# Editing a nanobody against a Mesorhizobium DUF47 family protein

The target, a DUF47 family protein from Mesorhizobium: MTKKDSSAARTRAISAAVRRFPQFELAIYRLMDRSESFRDMCEELADAEFALSKVDEIRLELREPRRVEWEELVDRLVDEVGAVLNTDAVRKSATTPWPPR

The starting nanobody and first template, numbered sequentially: QVQLVESGGGLVQPGGSLRLSCAASGRTLSIVGMNWVRQPPGKGLEWVSGIYGPGAYTTYADSVEGRFTIIRDNDKKMVYLQMTSLKTEDTAVYYCAKGASFGSVSGLSYEGQGTQVTVSS

Structure prediction before any mutation:
Amino acid sequence: MTKKDSSAARTRAISAAVRRFPQFELAIYRLMDRSESFRDMCEELADAEFALSKVDEIRLELREPRRVEWEELVDRLVDEVGAVLNTDAVRKSATTPWPPR
Amino acid sequence: QVQLVESGGGLVQPGGSLRLSCAASGRTLSIVGMNWVRQPPGKGLEWVSGIYGPGAYTTYADSVEGRFTIIRDNDKKMVYLQMTSLKTEDTAVYYCAKGASFGSVSGLSYEGQGTQVTVSS
């Protein structure tokens, strides 16, 4: 079975999540190893951000609707990742919950 | 564990047609993007086609535009490449890959063994 470089995919996924949630860096590393669904969310976030960074390479007349679509997708994925991290933080610490009050 | 599996390759004559399939196993297709890339004998990977975003924006390499069609079926978790007017230079192992690169193999990844397409007289 030919295997892809999943280490590079993992690195990009972690970077995407940590950039949005630097306060959760240790939890992100832990959940990346323990939760396939969290790993998939972070990979999609990384892929969506990469796509958004490339949107200017699309033909100009299609660019603005595509940018809105990619921005909305990124926003949804950020919300999904944040929900998992906040649930995890509540279970681990009652004195410093995220988001801040 | 392999999550993308390519099939549908074979031996065809020039001018012939084939339809390649890419099955996503165990999870949904990436809505961000799905691509076909190919590796001709003795050469590196070459981007062929992509389908990106919820709006299903399609793009093609110049060498295949007008002959190949990429199709995404999210309900069946399948991506297809409909190939027509095949040429000997289309001979390659074909892989599907997730991501949105808009014409580059940079930042894309593949997981399967690929499917061999051989176009020969």

Every structure and outcome here is computed; nothing comes from measurement.

## T28S/G55S/Y57W/S109A

Q: Binder Tyr57 rests on target Leu62 and Ser109 on target Lys4. Gly55 grazes target Glu69, while Thr28 has no steady partner. Is binding impaired by T28S/G55S/Y57W/S109A?

A: Not at all; predicted binding is enhanced, and this mutant becomes the template. Trp57 lies against target Ile58 and Arg66, Ser55 hydrogen-bonds to target Glu69, and binder Ala100 and Phe102 replace Tyr52 against target Trp70. The broader ring and new bonds may both help, but no edit is isolated.

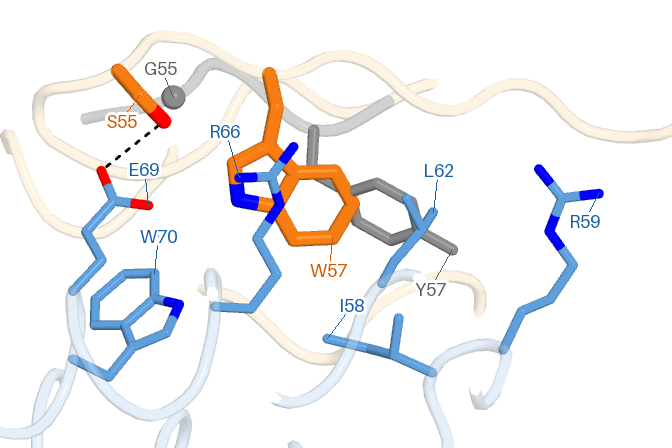
Y57W/G55S near target Ile58, Arg66 and Glu69, with old side chains gray, new ones orange and target residues blue. Dashes in these pictures mark polar contacts in a single prediction; the discussion ignores those that don't recur across predictions.

## R27Y/G53R/F102I/G107E

Q: Binder Phe102 nestles among target Ala51, Lys54, Ile58 and Trp70; the other three positions only brush the target. Does R27Y/G53R/F102I/G107E make the binder stickier?

A: No, far less sticky in the prediction, with no reliable bound arrangement. Losing the ring or crowding position 53 could contribute.

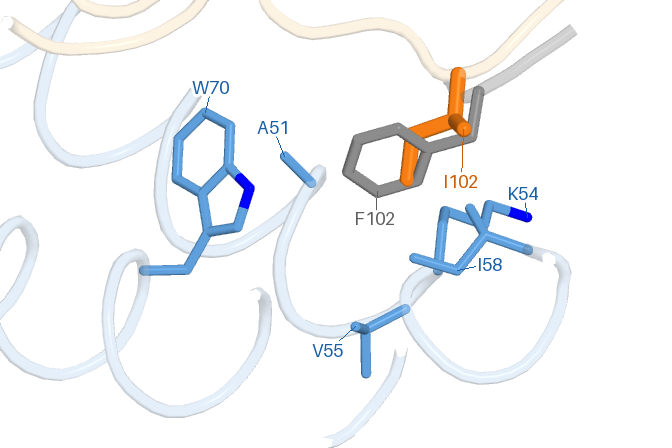
F102I among target Ala51, Lys54, Ile58 and Trp70.

## I31T/A100V/S106G/A109D

Q: Binder Ile31, Ala100 and Ala109 touch target Leu73, Trp70 and Lys4 respectively, and Ser106 skims target Phe50. Would I31T/A100V/S106G/A109D make binding worse or better?

A: Worse, as modelled. Thr31 trades Leu73 for hydrogen bonds to target Glu44, and Val100 shifts to target Ala51. Asp109 forms a salt bridge with target Arg12 but approaches target Asp47. Lost nonpolar packing and charge repulsion may outweigh the gains.

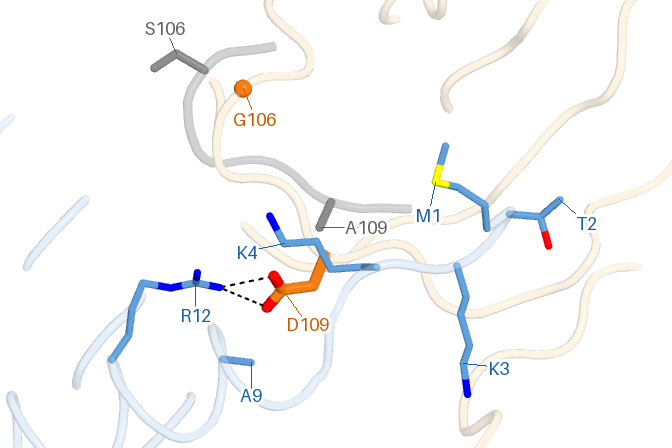
A109D/S106G with target Lys4 and Arg12.

## W57Q/S106L/L108F/A109F

Q: Binder Trp57 covers target Ile58 and Arg66, Ser106 skims target Phe50, and Leu108 and Ala109 meet target Met1 and Lys4. Can you tell whether W57Q/S106L/L108F/A109F damages the interface?

A: Yes, predicted binding suffers greatly. Both phenylalanines keep the old partners, but Gln57 hydrogen-bonds to Arg66 without covering Ile58, and binder Lys98 loses its salt bridge to target Asp47. Either loss may matter.

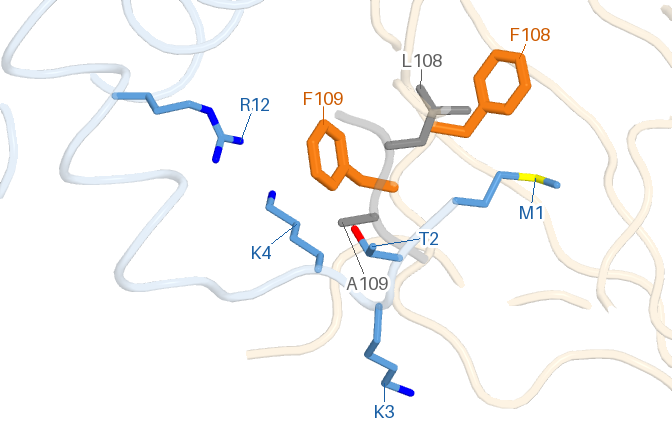
A109F/L108F beside target Met1 and Lys4.

## R27N/I31H/V32K/Y110E

Q: Binder Arg27 grazes target Asp40, Ile31 meets target Leu73, Val32 touches target Asp47, Ala48 and Trp70, and Tyr110 lines the target's N-terminus. Is binding impaired by R27N/I31H/V32K/Y110E?

A: Yes, severely in the prediction, which finds no convincing complex. Putting charges where uncharged side chains were packed is plausibly costly.

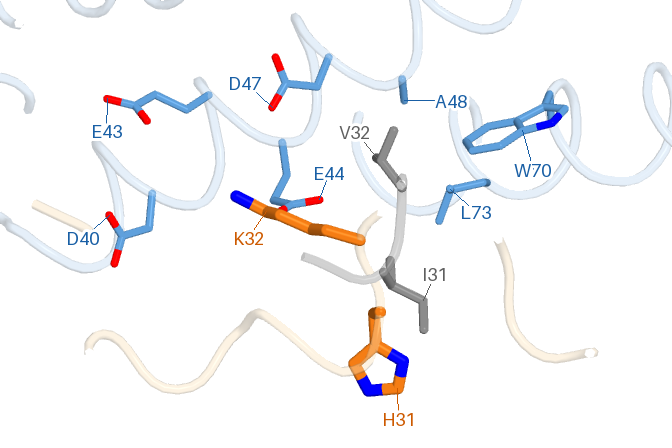
V32K/I31H laid onto the template's pose, near target Asp47, Trp70 and Leu73.

## A100T/V105I/L108V/Y110R

Q: Binder Ala100 touches target Trp70, and Val105 and Leu108 touch target Met1. Tyr110 covers target Met1 to Lys3, pairing backbones with target Thr2 and Lys4. Does A100T/V105I/L108V/Y110R make the binder stickier?

A: No, it is predicted to be less sticky. Thr100 keeps Trp70, but Ile105 and Val108 release Met1, and Arg110 only brushes Lys3. The loosened hold on the target's N-terminus is the likely cause.

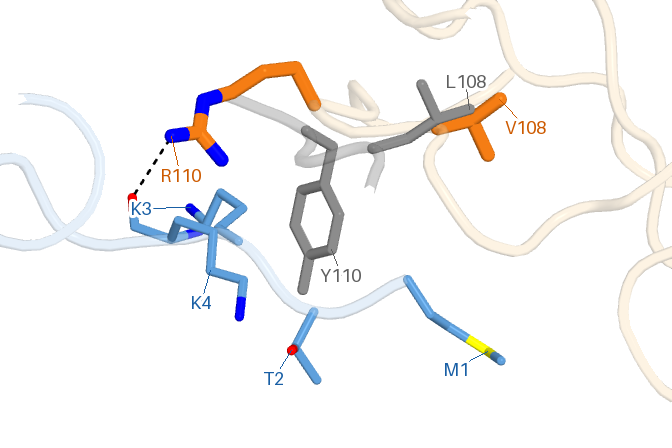
Y110R/L108V beside target Met1 to Lys4.

## R27W/S30D/S55D/L108F

Q: Binder Ser30 and Ser55 hydrogen-bond to target Glu44 and Glu69, Arg27 grazes target Asp40, and Leu108 meets target Met1. Hypothetically, would R27W/S30D/S55D/L108F bind worse or better?

A: Far worse, by computation, with no dependable placement. The new aspartates may be repelled by the glutamates that the serines bonded to.

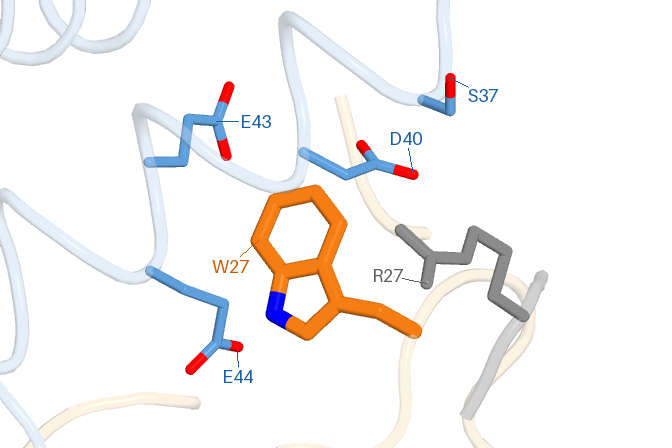
R27W laid onto the template's pose, near target Asp40 and Glu44.

## L29A

Q: Binder Leu29 has no lasting contact with the target. Can you say whether L29A damages the interface?

A: Yes, binding is expected to suffer. Ala29 has no partner either, so contacts don't explain it; perhaps leucine supports the binder's own loop.

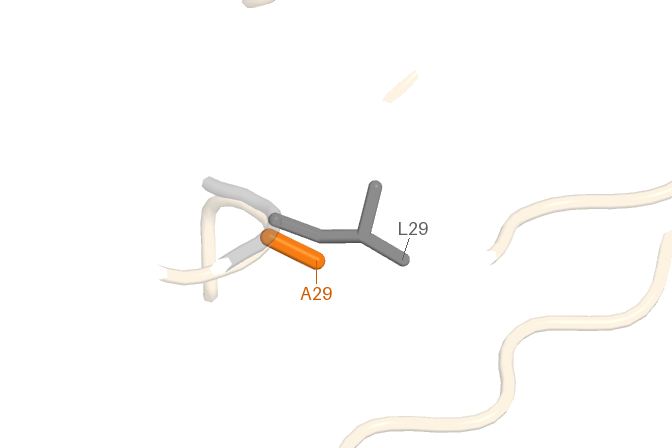
L29A, with no target residue close enough to draw.

## R27N/V32F/S55T/S101L

Q: Binder Val32 sits against target Asp47, Ala48 and Trp70, Ser55 bonds to target Glu69, and Arg27 and Ser101 make glancing contacts. Is binding impaired by R27N/V32F/S55T/S101L?

A: Yes, predicted binding is greatly impaired, and no trustworthy complex emerges. Phenylalanine may be too bulky for position 32, though any of these edits could contribute.

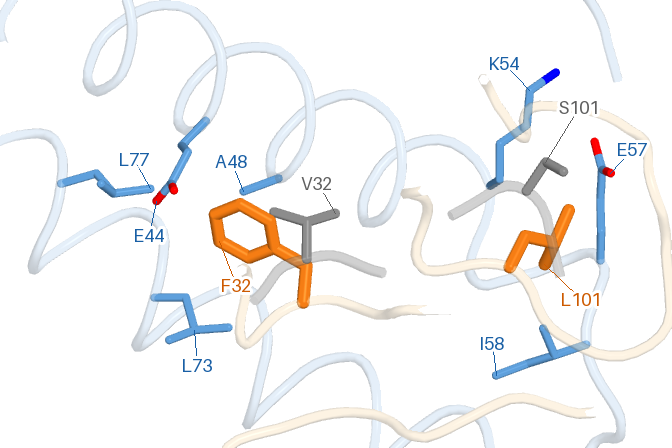
V32F/S101L with target Glu44, Ala48, Lys54 and Glu57.

## G53Y

Q: Binder Gly53 only just reaches target Glu69 and Trp70. Does G53Y make the binder stickier?

A: Yes, stickier as modelled, and this mutant becomes the template. Tyr53 lies across target Glu69, Trp70 and Leu73, with a backbone hydrogen bond to Trp70. Binder Ile31 and Val32 gain backbone bonds to target Glu44, while Ser55 loses its bonds to Glu69. The ring probably fills space that glycine leaves empty.

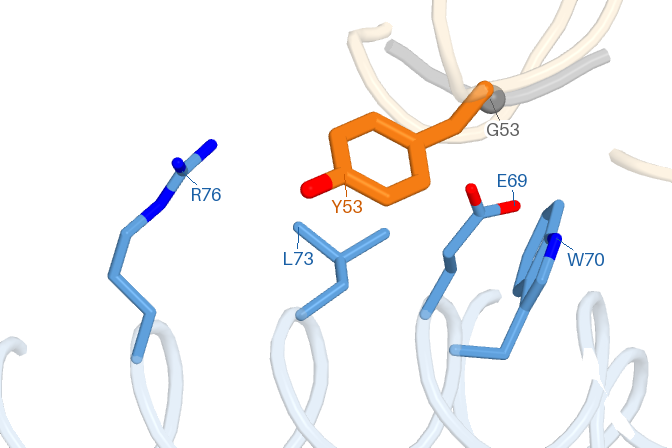
G53Y beside target Glu69, Trp70 and Leu73.

## F102I

Q: Binder Phe102 now contacts target Ala51, Lys54, Val55, Ile58 and Trp70. Would F102I make binding worse or better?

A: Worse, in the prediction. Ile102 retains only Lys54 and Ile58, and binder Val32 and Trp57 also lose packing. The smaller side chain apparently cannot span this largely nonpolar patch.

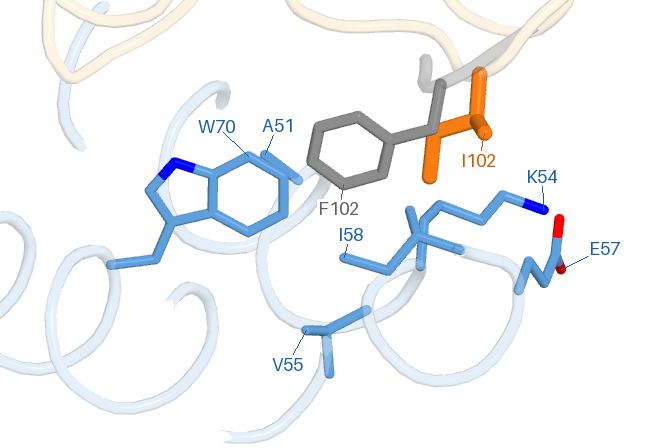
F102I among target Ala51, Lys54, Val55, Ile58 and Trp70.

## I31S

Q: Binder Ile31 leans on target Leu73 and Glu44, bonding to the latter through its backbone. Can you tell whether I31S damages the interface?

A: Yes, modelled binding suffers greatly. Ser31 adds a hydrogen bond to Glu44 but gives up the packing, and binder Val32 loses its backbone bond. An extra polar bond seems a poor substitute for nonpolar bulk here.

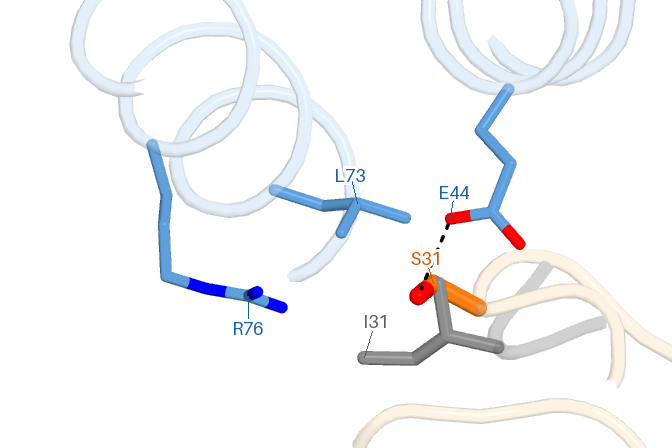
I31S near target Glu44 and Leu73.

## A100V

Q: Binder Ala100 rests against target Trp70. Is binding impaired by A100V?

A: Yes, predicted binding is impaired. Val100 meets target Ala51 instead, and binder Phe102 loses target Val55. The branched side chain may nudge that nearby ring out of place.

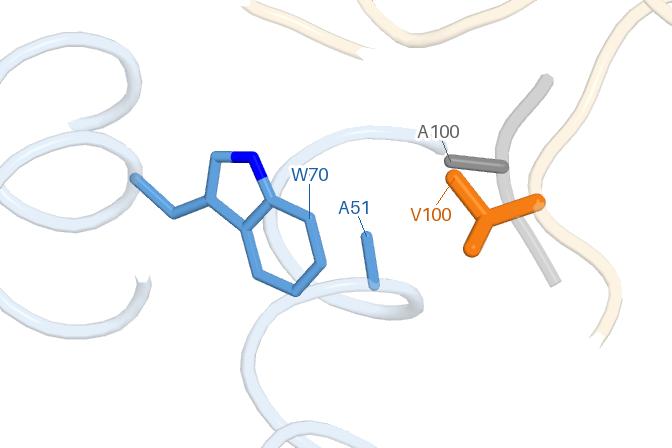
A100V with target Ala51 and Trp70.

## S30R/Y53G/A100V/A109D

Q: Binder Ser30 bonds to target Glu44, Tyr53 covers target Glu69, Trp70 and Leu73, and Ala100 and Ala109 touch target Trp70 and Lys4. Does S30R/Y53G/A100V/A109D make the binder stickier?

A: No, far less sticky, by computation. Arg30 finds no steady partner, Gly53 merely grazes Trp70, and binder Phe102 loses target Val55 and Ala51, which Val100 now touches. Asp109's salt bridge to target Arg12 apparently cannot compensate.

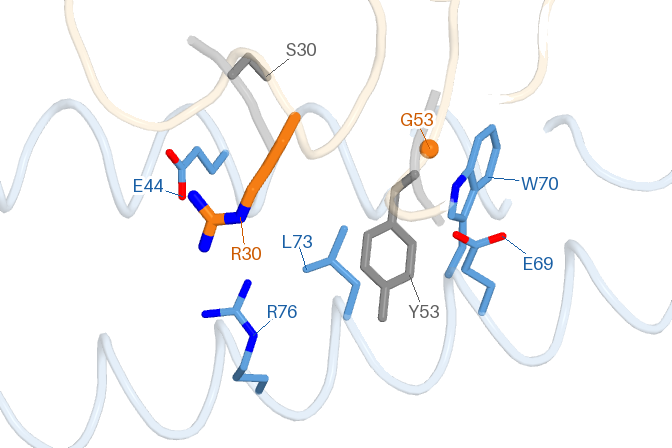
Y53G/S30R near target Glu44, Glu69, Trp70 and Leu73.

## S30T/Y52W/L108V/Y110T

Q: Binder Ser30 bonds to target Glu44, Tyr52 skims target Trp70, and Leu108 and Tyr110 hold the target's N-terminus. Would S30T/Y52W/L108V/Y110T bind worse or better?

A: Far worse in the prediction, which cannot place the binder reliably. Smaller side chains at 108 and 110 may release target Met1, though the other edits remain suspects.

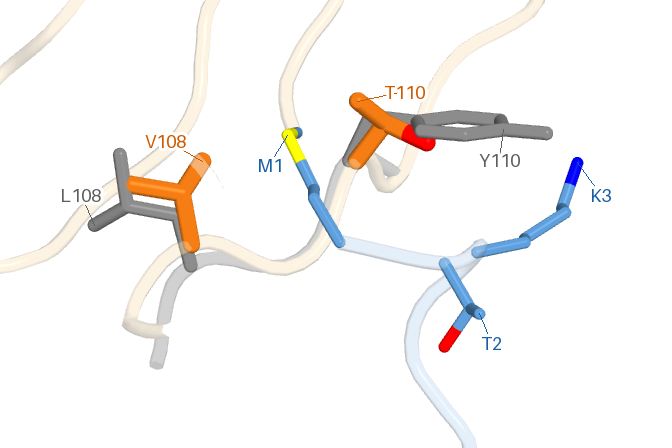
Y110T/L108V laid onto the template's pose, beside target Met1 to Lys3.

## V105L

Q: Binder Val105 touches target Met1. Can you say whether V105L damages the interface?

A: No, binding is expected to hold about level, and the template stays. Leu105 keeps Met1, and binder Ser106 settles against target Phe50. Either aliphatic side chain seems adequate.

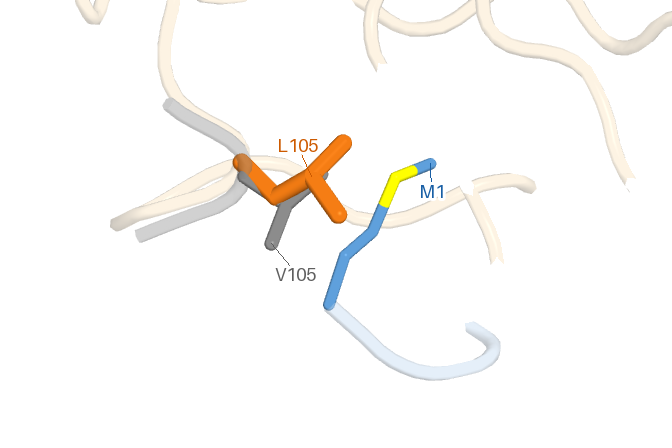
V105L beside target Met1.

## V32Y/Y53M/F102I/V105L

Q: Binder Val32, Tyr53 and Phe102 all touch target Trp70, and Val105 meets target Met1. Is binding impaired by V32Y/Y53M/F102I/V105L?

A: Yes, heavily, as modelled, with no credible bound arrangement. Alone, F102I hurts and V105L is neutral; crowding at 32 or losing the ring at 53 may deepen the damage.

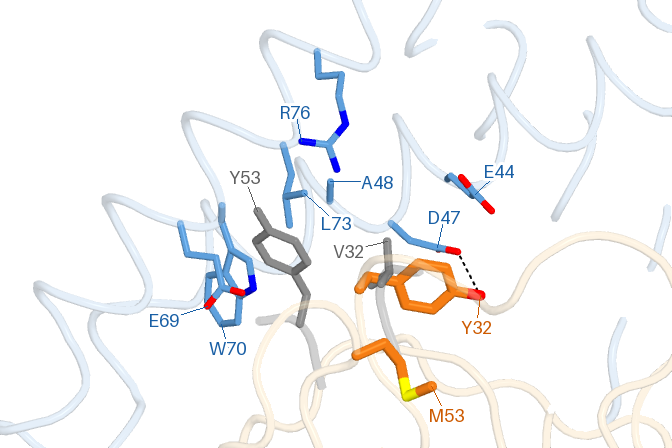
V32Y/Y53M near target Asp47, Ala48, Trp70 and Leu73.

## S106A

Q: Binder Ser106 lightly brushes target Phe50 and Lys54. Does S106A make the binder stickier?

A: No, about equally sticky in the prediction, so the edit is not kept. Ala106 still skims Phe50, and the hydroxyl seems dispensable.

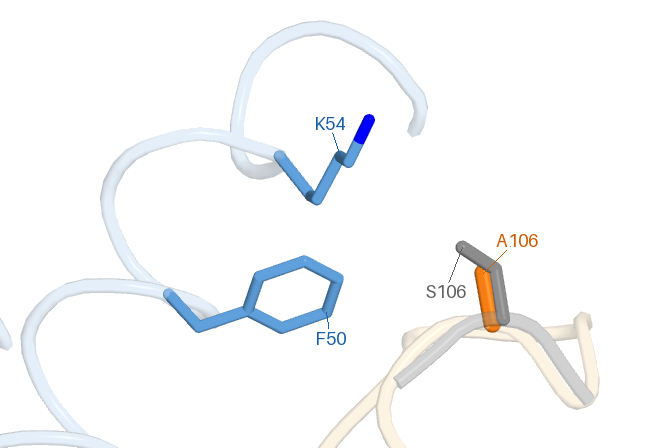
S106A near target Phe50 and Lys54.

## What this target wants

The best design carries T28S/G53Y/G55S/Y57W/S109A: QVQLVESGGGLVQPGGSLRLSCAASGRSLSIVGMNWVRQPPGKGLEWVSGIYYPSAWTTYADSVEGRFTIIRDNDKKMVYLQMTSLKTEDTAVYYCAKGASFGSVSGLAYEGQGTQVTVSS

It is predicted to bind far better than the start, with moderate confidence in its interface.

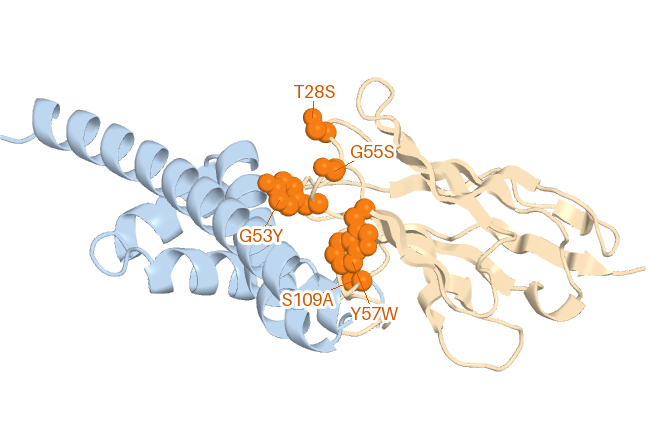
The final complex, with the target pale blue, the binder pale orange and changed side chains as orange spheres.

The predictions favor aromatic rings on the nonpolar surface around target Trp70: binder Tyr53 toward target Leu73, and Phe102 toward target Ala51 and Val55. Binder Trp57 on target Ile58 and Arg66 also fits, though it is never tested alone. Nearby, they favor the binder's nonpolar Ile31, compact Val32 and small Ala100.

Facing the target's acidic helix, the favored design keeps binder Arg27 paired with target Asp40, Lys98 with target Glu43 and Asp47, and Ser30 with target Glu44. At the target's N-terminus, it keeps aliphatic binder residues at 105 and 108, Tyr110 with its backbone pairing, and Glu111 bridging to target Lys4.

The predictions argue against trimming binder Leu29, Ile31 or Phe102, or enlarging Ala100. On the weaker evidence of combined edits, they also discourage bulk at binder position 32, replacing Tyr110, and placing acids beside the target's own.